The binder covers a patch of helices and loops on the phosphoribulokinase/uridine kinase domain-containing protein of Jiulongibacter sediminis. This surface takes in the target's N-terminal stretch, a glycine-rich loop with the helix that follows it, and a neighbouring arginine-rich region.

The target sequence is: MKEEIHIKSDYYELSKRLIELLGIKLEKDKPGQLVIGIGGESGSGKSVTAVCLSEYLKDLGIQNTVLHMDDYFHLPAADNHQNRLKTLDNVGPHEVNLELLAAHVDAFIGHEKTEGPVSDFHGNRFISKTLDFSKTQVLLVEGTYTLEIKNLDKRVFLTRSYNDTLKDRMARGREGFDPFIESVLEIEHQIISQYEDIADIVIDENFRPFEKQRKL

The starting design, a 65-residue minibinder with three helices, is: EERISRAEAREVLRYLYVKYGFYDDDFFFFLYLVDDKFDKSGDDGEIPVEDFLEFVELFIRLRNQ

Predicted starting complex, target first:
């Protein structure tokens, strides 16, 4: 598929640059070595970035797992949508079981085997999967609020967002997508934009990663 | 050569959103890709339907990870 090939090439190069900037030096066959958080607003490409980086690491022989924040919502997607329709006060980090996600980061660090949720796309439900970290060298954790998790070794923030591109298009007189969704995205923006300040690496809207000089 | 307008593409995407309650990063990243394709087409007119369908297929693949 032409578009997919283009996307794979761009994210392959991004993954290569990320590995170089992160200075990843891993001991062979040692589990529990590195936790990378990948954050950004909705539409920034967090999931695609994490998956492509995971594939790149696998090509290098590095065993890794991706945890997706969307699997950790308290409510299945359709139910969460209905809950947001009741009040926009429901939009925020409290929608996500960040405590469980953080506990699974700790399980990775401890080389443990546990059970974790997976969204069932067709069933509007969560099902269970085994999370076996006994041989996992790198953990990737992606999601809008994941950079809050304390036991991340490196934090990556994607600056591109659907909300920003929407505002630019509306300023040029083009139509928005859906007023309710636009309200949700603005609330998320106010919460998520602060995470850029704690990132180790920022990825700009042209897929170029930069180290932040204020990292401790 | 069948083509689809931005308005037609957005109507399809809105239908999918309303039907399935999508609020995740993959859906909005998909919307970004579609809007970017139209922006790069030289005007707000149309893109080949095949290109739009490739985006839909990519979205489905991301949801099945």
């Amino acid at each position: 598929m032409k578009e997919e090939i283009h996307i794979k090439s761009d994210y392959y190069e991004l993954s290569k640059r990320l590995i170089e900037l992160l200075g990843i030096k891993l001991e062979k066959d040692k589990p529990g070595q590195l936790v990378i958080g990948i954050g950004g607003e909705s539409g920034s490409g967090k999931s695609v970035t994490a998956v492509c980086l995971s594939e790149y690491l696998k090509d290098l022989g590095i065993q890794n797992t991706v945890l997706h924040m969307d699997d950790y919502f308290h409510l299945p997607a359709a139910d969460n949508h209905q809950n947001r329709l009741k009040t926009l006060d429901n939009v925020g980090p409290h929608e996500v079981n960040l405590e469980l996600l953080a506990a699974h980061v700790d399980a990775f660090i401890g080389h443990e085997k546990t059970e974790g949720p997976v969204s069932d796309f067709h069933g509007n439900r969560f099902i269970s999967k085994t999370l076996d970290f006994s041989k996992t060298q790198v953990l990737l954790v992606e999601g809008t609020y994941t950079l809050e998790i304390k036991n991340l070794d490196k934090r990556v923030f994607l600056t591109r967002s659907y909300n920003d591109t929407l505002k630019d298009r509306m300023a040029r007189g083009r139509e928005g997508f859906d007023p309710f969704i636009e309200s949700v995205l603005e609330i998320e923006h106010q919460i998520i934009s602060q995470y850029e300040d704690i990132a180790d690496i920022v990825i700009d809207e042209n897929f170029r990663p930069f180290e932040k000089q204020r990292k401790l | 050569e069948e083509r689809i307008s931005r308005a037609e593409a957005r109507e399809v995407l809105r239908y999918l959103y309303v039907k399935y309650g999508f609020y995740d990063d993959d859906f909005f990243f998909f919307l970004y890709l579609v809007d970017d394709k139209f922006d790069k087409s030289g005007d707000d007119g149309e893109i080949p339907v095949e290109d739009f369908l490739e985006f839909v297929e990519l979205f489905i693949r991301l949801r099945n990870q």

All structures and outcomes here are computed, not measured in an assay. Each mutant is made from the working design, the best so far, and compared with it. Substitutions are always in the binder.

## Position 24

Problem: Is the binder with Asp24→Gln predicted to be weaker or stronger?

Solution: Neither. Asp24, in the second helix, lies near the target's Asp70, a like charge. Glutamine removes that pairing but finds no lasting partner. The binder also shifts: its Tyr23 settles against the target's Phe121, while its Arg10 loses a hydrogen bond to the backbone of the target's Glu175. Gains and losses may simply cancel. The working design stays as it is.

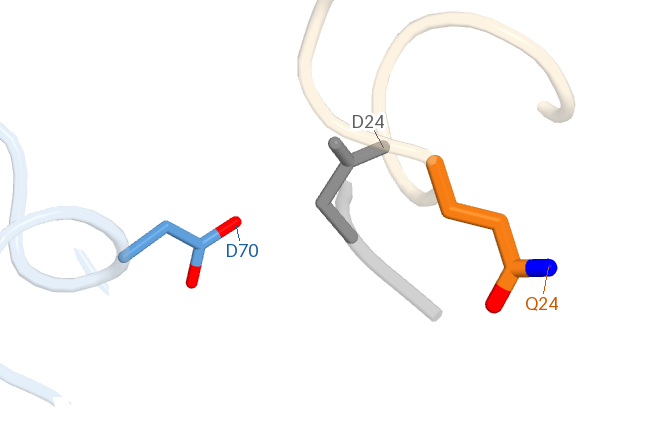
Asp24→Gln beside the target's Asp70, with the old side chain gray, the new one orange and target residues blue. Dashes in these pictures mark polar contacts in a single prediction; only those that persist from model to model count as bonds in the text.

## Positions 28, 32 and 65

Problem: What is the predicted impact of Phe28→Leu, Tyr32→Ser and Gln65→His on binding strength?

Solution: It increases greatly. In the second helix, Phe28 lies against the target's Ser42, Tyr162, Ile181 and Leu185; leucine keeps Tyr162 and Leu185 and adds Phe177. Ser32, like the tyrosine it replaces, hydrogen-bonds to the target's Arg160, now through its backbone too, and rests on Tyr162 instead of Thr165. At the C-terminus, glutamine only grazes the target's Val51, whereas histidine lies against Val51 and Glu55 and hydrogen-bonds to Ser54.

The binder shifts, bringing its Phe29 against the target's Ser44 and Arg160. Smaller side chains may let the helix seat better, but no single substitution can take the credit. All three enter the working design.

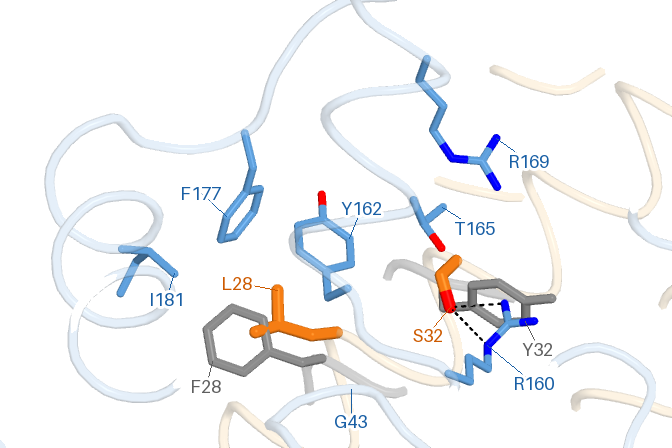
Phe28→Leu and Tyr32→Ser near the target's Arg160, Tyr162, Thr165, Phe177 and Ile181.

## Position 23

Problem: In which direction does Tyr23→Ser push predicted binding?

Solution: Upward. Tyr23, in the loop before the second helix, leans on the target's Asp70 and Phe121 and hydrogen-bonds to Asp71. Serine still touches Phe121 but bonds to Asp70 instead. A short hydroxyl side chain seems to suit this acidic spot better than a long aromatic one. Ser23 is carried forward.

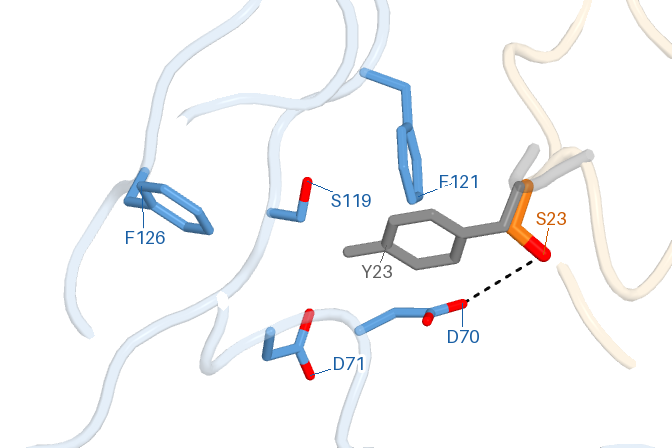
Tyr23→Ser beside the target's Asp70, Asp71 and Phe121.

## Positions 18, 29 and 57

Problem: Which word fits the predicted binding of the mutant with Val18→Leu, Phe29→Pro and Glu57→Lys: stronger or weaker?

Solution: Weaker, by far. The mutant cannot be placed reliably on the target, so only the old contacts can guide us. Val18, in the first helix, brushes the target's His122. Phe29 covers the target's Gly43, Ser44, Gly45, Val48 and Arg160. Glu57, in the third helix, forms a salt bridge with the target's Lys8.

Proline is a natural suspect, since it removes the ring and disrupts helical hydrogen bonding, but Lys57 could also repel Lys8. The effects cannot be separated, and none of the substitutions is kept.

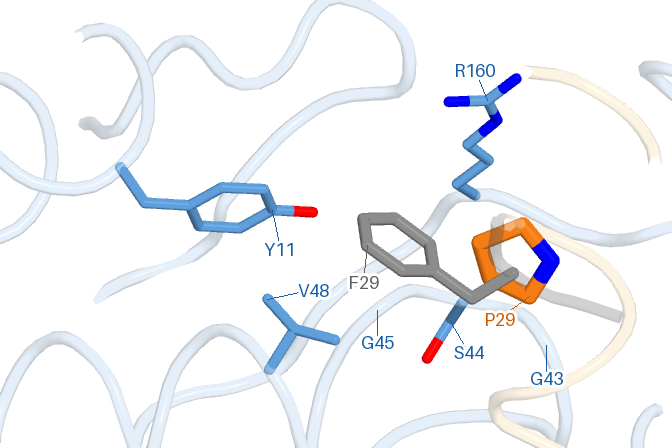
Phe29→Pro by the target's Tyr11, Gly43, Ser44, Gly45, Val48 and Arg160.

## Positions 40, 62 and 65

Problem: Would Lys40→Arg, Leu62→Ile and His65→Met be expected to hurt the binder's grip?

Solution: No, predicted binding holds steady. Lys40, late in the second helix, rests on the target's Glu3. Arginine also reaches Ile5 and hydrogen-bonds to Asn206 and the Glu205 backbone, but approaches the like charge of Arg160. Ile62 keeps the leucine's contacts with the target's Val48 and Val51 while losing Ser47. Met65 keeps Val51 but gives up Val66 and the bond to Ser54. The new bonds may just offset the losses, and the working design is unchanged.

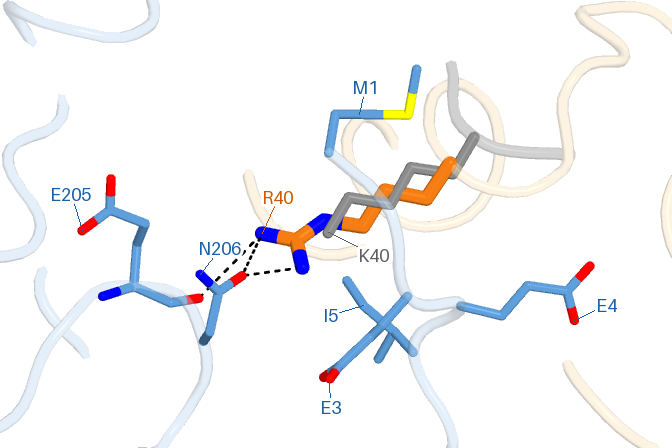
Lys40→Arg among the target's Glu3, Ile5, Glu205 and Asn206.

## Positions 30, 39 and 51

Problem: Are Phe30→Asn, Asp39→Glu and Asp51→Asn tolerated without loss of predicted affinity?

Solution: No, much of it is lost. Phe30, in the second helix, sits against the target's Val48, and asparagine lets go of it. Glu39 preserves the aspartate's salt bridges to the target's Arg172 and Arg174. In the third helix, Asp51 has no lasting partner and asparagine merely skims the target's Glu4. The binder's Ser23 also loses its bond to the target's Asp70. Trading a hydrophobic ring for a small amide is the likeliest cause, though this mutant cannot establish that. It is set aside.

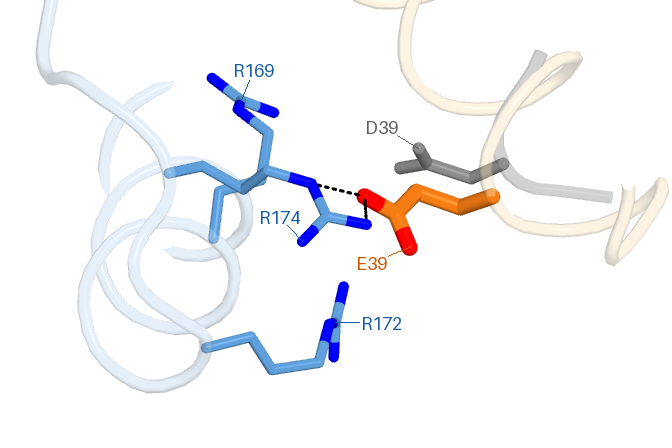
Asp39→Glu facing the target's Arg169, Arg172 and Arg174.

## Position 24 again

Problem: With Asp24→Gln in the present working design, is predicted binding weaker or stronger?

Solution: Neither. Asp24 now has no persistent partner. Glutamine reaches the target's Ile181, and the binder's Asp25 no longer sits near the target's Asp70. Both changes look helpful, so the contacts do not explain the flat result. Asp24 stays.

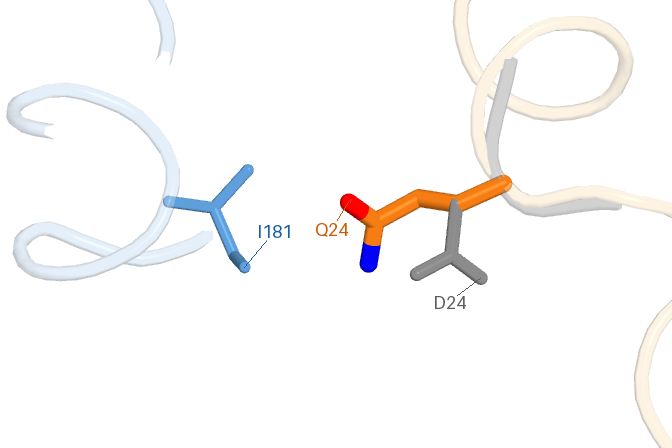
Asp24→Gln next to the target's Ile181.

## Position 45

Problem: How does Gly45→Asp affect the binder's predicted binding strength?

Solution: It is essentially unaffected. Neither glycine nor aspartate at this binder loop position stays in touch with the target, although the binder's Leu33 picks up the target's Ile5. The added charge probably faces solvent. Glycine is retained.

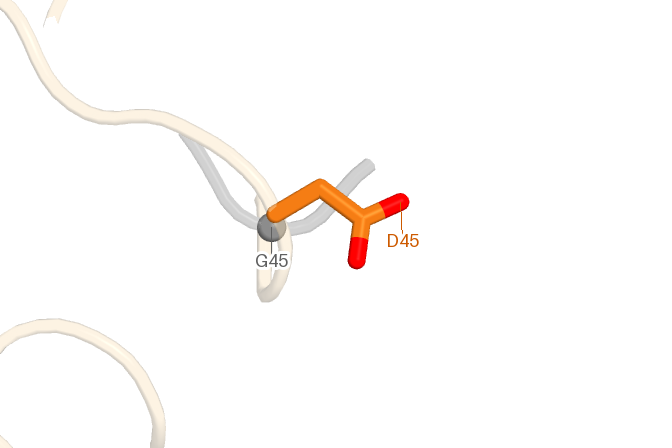
Gly45→Asp, with no target residue near enough to be drawn.

## Position 22

Problem: Which way does Phe22→Ile move predicted binding?

Solution: Upward. Both side chains, in the loop after the first helix, make only glancing contact with the target's Phe121. Elsewhere, the binder's Asp26 comes near the like-charged target Asp70, and its Leu62 leaves the target's Val51. These contacts do not account for the gain; an effect on the loop's shape is one possibility. Ile22 joins the working design.

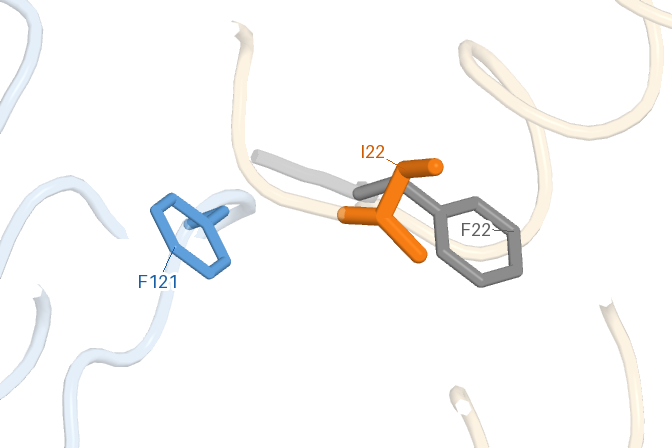
Phe22→Ile near the target's Phe121.

## Positions 36, 40 and 57

Problem: Is predicted binding stronger or weaker with Asp36→Glu, Lys40→Glu and Glu57→Asp?

Solution: Neither; it is about equal. Glu36, in the second helix, keeps the aspartate's salt bridges to the target's Lys2 and Arg160. Lys40 lies along the target's Lys2 and Glu3, bonding to the Lys2 backbone; glutamate moves to Glu4 and Ile5, bonding to the Ile5 backbone despite Glu4's like charge. The shorter Asp57 loses the bridge to the target's Lys8, which therefore appears dispensable here. Nothing is carried forward.

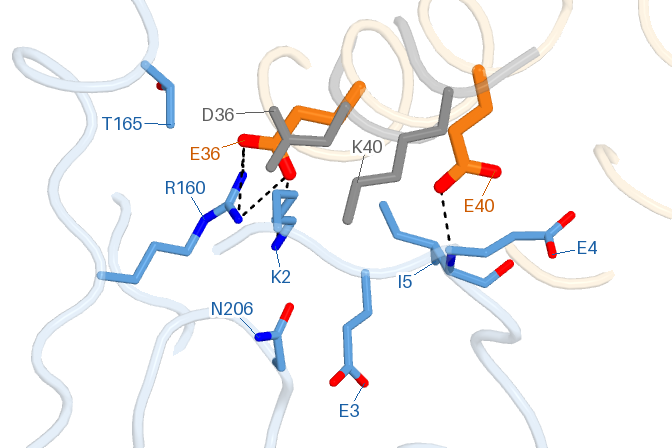
Lys40→Glu and Asp36→Glu near the target's Lys2, Glu3, Glu4, Ile5 and Arg160.

## Position 32

Problem: Would Ser32→Ala weaken the binder's modelled hold on the target?

Solution: No, it should stay about the same. Alanine loses the serine's hydrogen bonding to the target's Arg160 but still rests on Tyr162. This suggests that a small side chain serves here with or without a hydroxyl. The working design keeps serine.

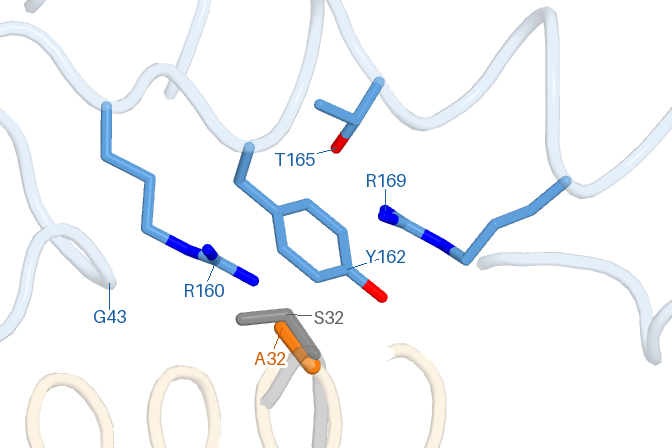
Ser32→Ala near the target's Gly43, Arg160 and Tyr162.

## Position 40

Problem: Does predicted affinity survive Lys40→Met?

Solution: Yes, about unchanged. Methionine stays against the target's Glu3 but loses the lysine's contact and hydrogen bond with Lys2. Positive, negative and neutral side chains have now all been accommodated here, perhaps because the target's N-terminal stretch offers several interchangeable contacts. Lys40 remains.

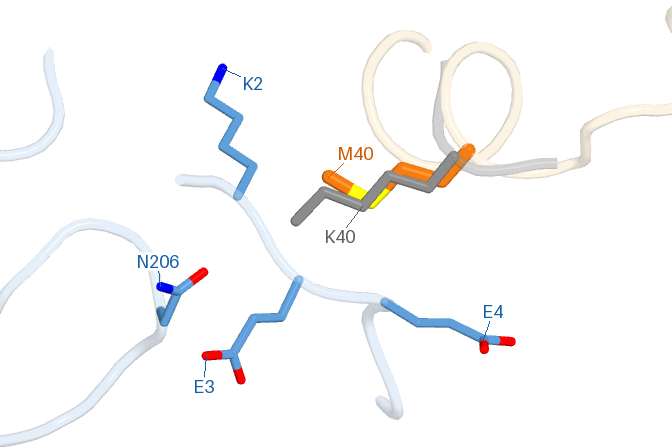
Lys40→Met beside the target's Lys2, Glu3 and Glu4.

## Position 30

Problem: Is the binder with Phe30→Ile expected to be weaker or stronger?

Solution: Much weaker. Isoleucine, like asparagine earlier, fails to keep the ring's contact with the target's Val48. The binder's Phe29 and the backbone of its Ser32 also lose touch with the target's Arg160, and new contacts, such as binder Leu62 on target Val48, do not compensate. This time the substitution stands alone, so hydrophobicity is apparently not enough: the position seems to need the ring's reach or shape. Phe30 stays.

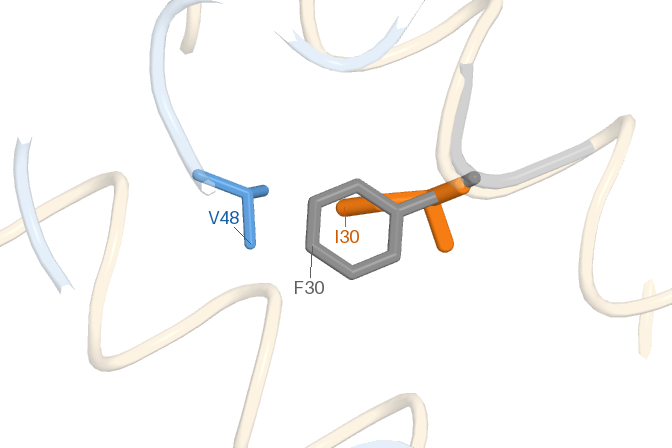
Phe30→Ile opposite the target's Val48.

## Positions 26, 32 and 57

Problem: What do Asp26→Glu, Ser32→Asp and Glu57→Asp do to predicted binding strength?

Solution: It falls sharply, and no dependable bound arrangement emerges. In the working design, Asp26 hydrogen-bonds to the target's Ser47, Ser32 fits against the target's Arg160 and Tyr162, and Glu57 pairs with the target's Lys8. Asp57 appeared in an earlier mutant without net harm, so suspicion falls on the other two. A longer Glu26 might miss Ser47, or Asp32 might bury a charge awkwardly despite the nearby arginine. The working design stands.

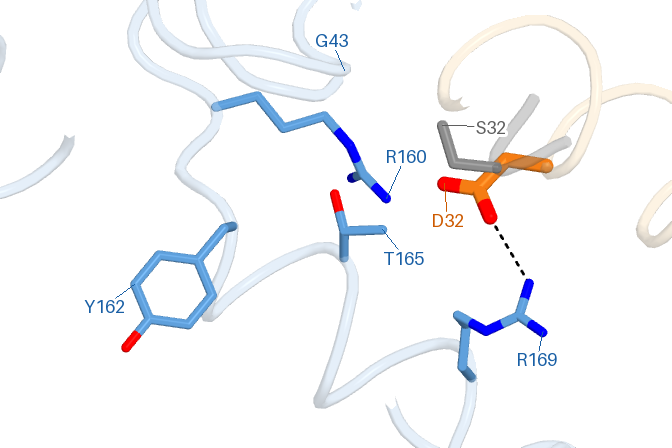
Ser32→Asp near the target's Gly43, Arg160, Tyr162 and Thr165.

## Position 29

Problem: In which direction does Phe29→Trp push modelled binding?

Solution: Steeply downward. Tryptophan still covers the target's Gly43, Ser44, Gly45 and Val48, and adds packing and a hydrogen bond with Tyr11. However, it loses Arg160, as does the backbone of the binder's Ser32, and the binder's Phe30 comes off the target's Val48. The larger ring probably wedges the helix out of its seat, costing more than the new bond returns. Phe29 is kept.

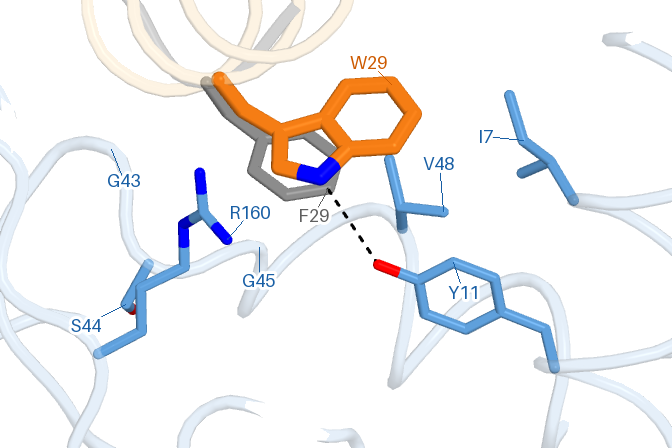
Phe29→Trp among the target's Tyr11, Gly43, Ser44, Gly45, Val48 and Arg160.

## What the target favors

The best design overall carries Phe22→Ile, Tyr23→Ser, Phe28→Leu, Tyr32→Ser and Gln65→His. Its interface is modelled with confidence, and its predicted binding is far better than that of the starting design.

The final sequence is: EERISRAEAREVLRYLYVKYGISDDDFLFFLSLVDDKFDKSGDDGEIPVEDFLEFVELFIRLRNH

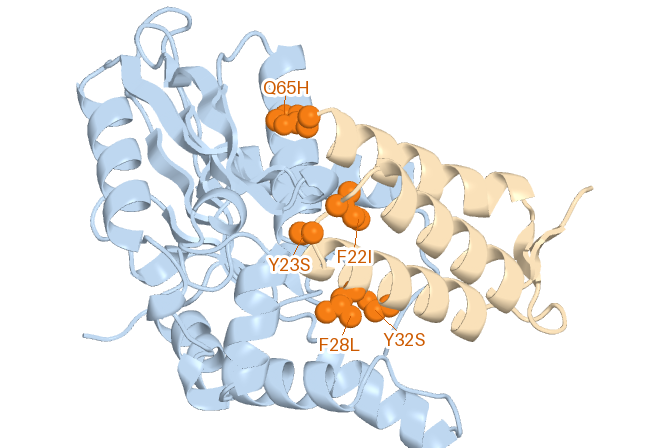
The final complex, with the target pale blue, the binder pale orange and the side chains that differ from the start as orange spheres.

The predictions favor an interface built on the binder's second helix, with phenylalanine at 29 over the target's glycine-rich loop and phenylalanine at 30 against the target's Val48. Beside the target's Tyr162, they favor leucine at 28 and a small neutral residue at 32, though Leu28, Ser32 and the C-terminal His65 earn their places only as a group. In the preceding loop, they prefer isoleucine at 22 and serine at 23, the latter bonding to the target's Asp70.

Acidic binder residues surround this core. Asp25 pairs with the target's Lys46, Asp26 with Ser47, Asp35 with Arg169, Asp36 with Lys2 and Arg160, and Asp39 with Arg172 and Arg174, although none is tested alone. Binder positions 24, 40 and 45 appear permissive.

The predictions argue most clearly against tryptophan at 29 and isoleucine at 30. Pro29, Asn30, Glu26 and Asp32 are also suspect, but only from combined substitutions. Above all, they favor keeping both phenylalanines seated, since every mutant that takes Phe30 off the target's Val48 is predicted to bind far worse.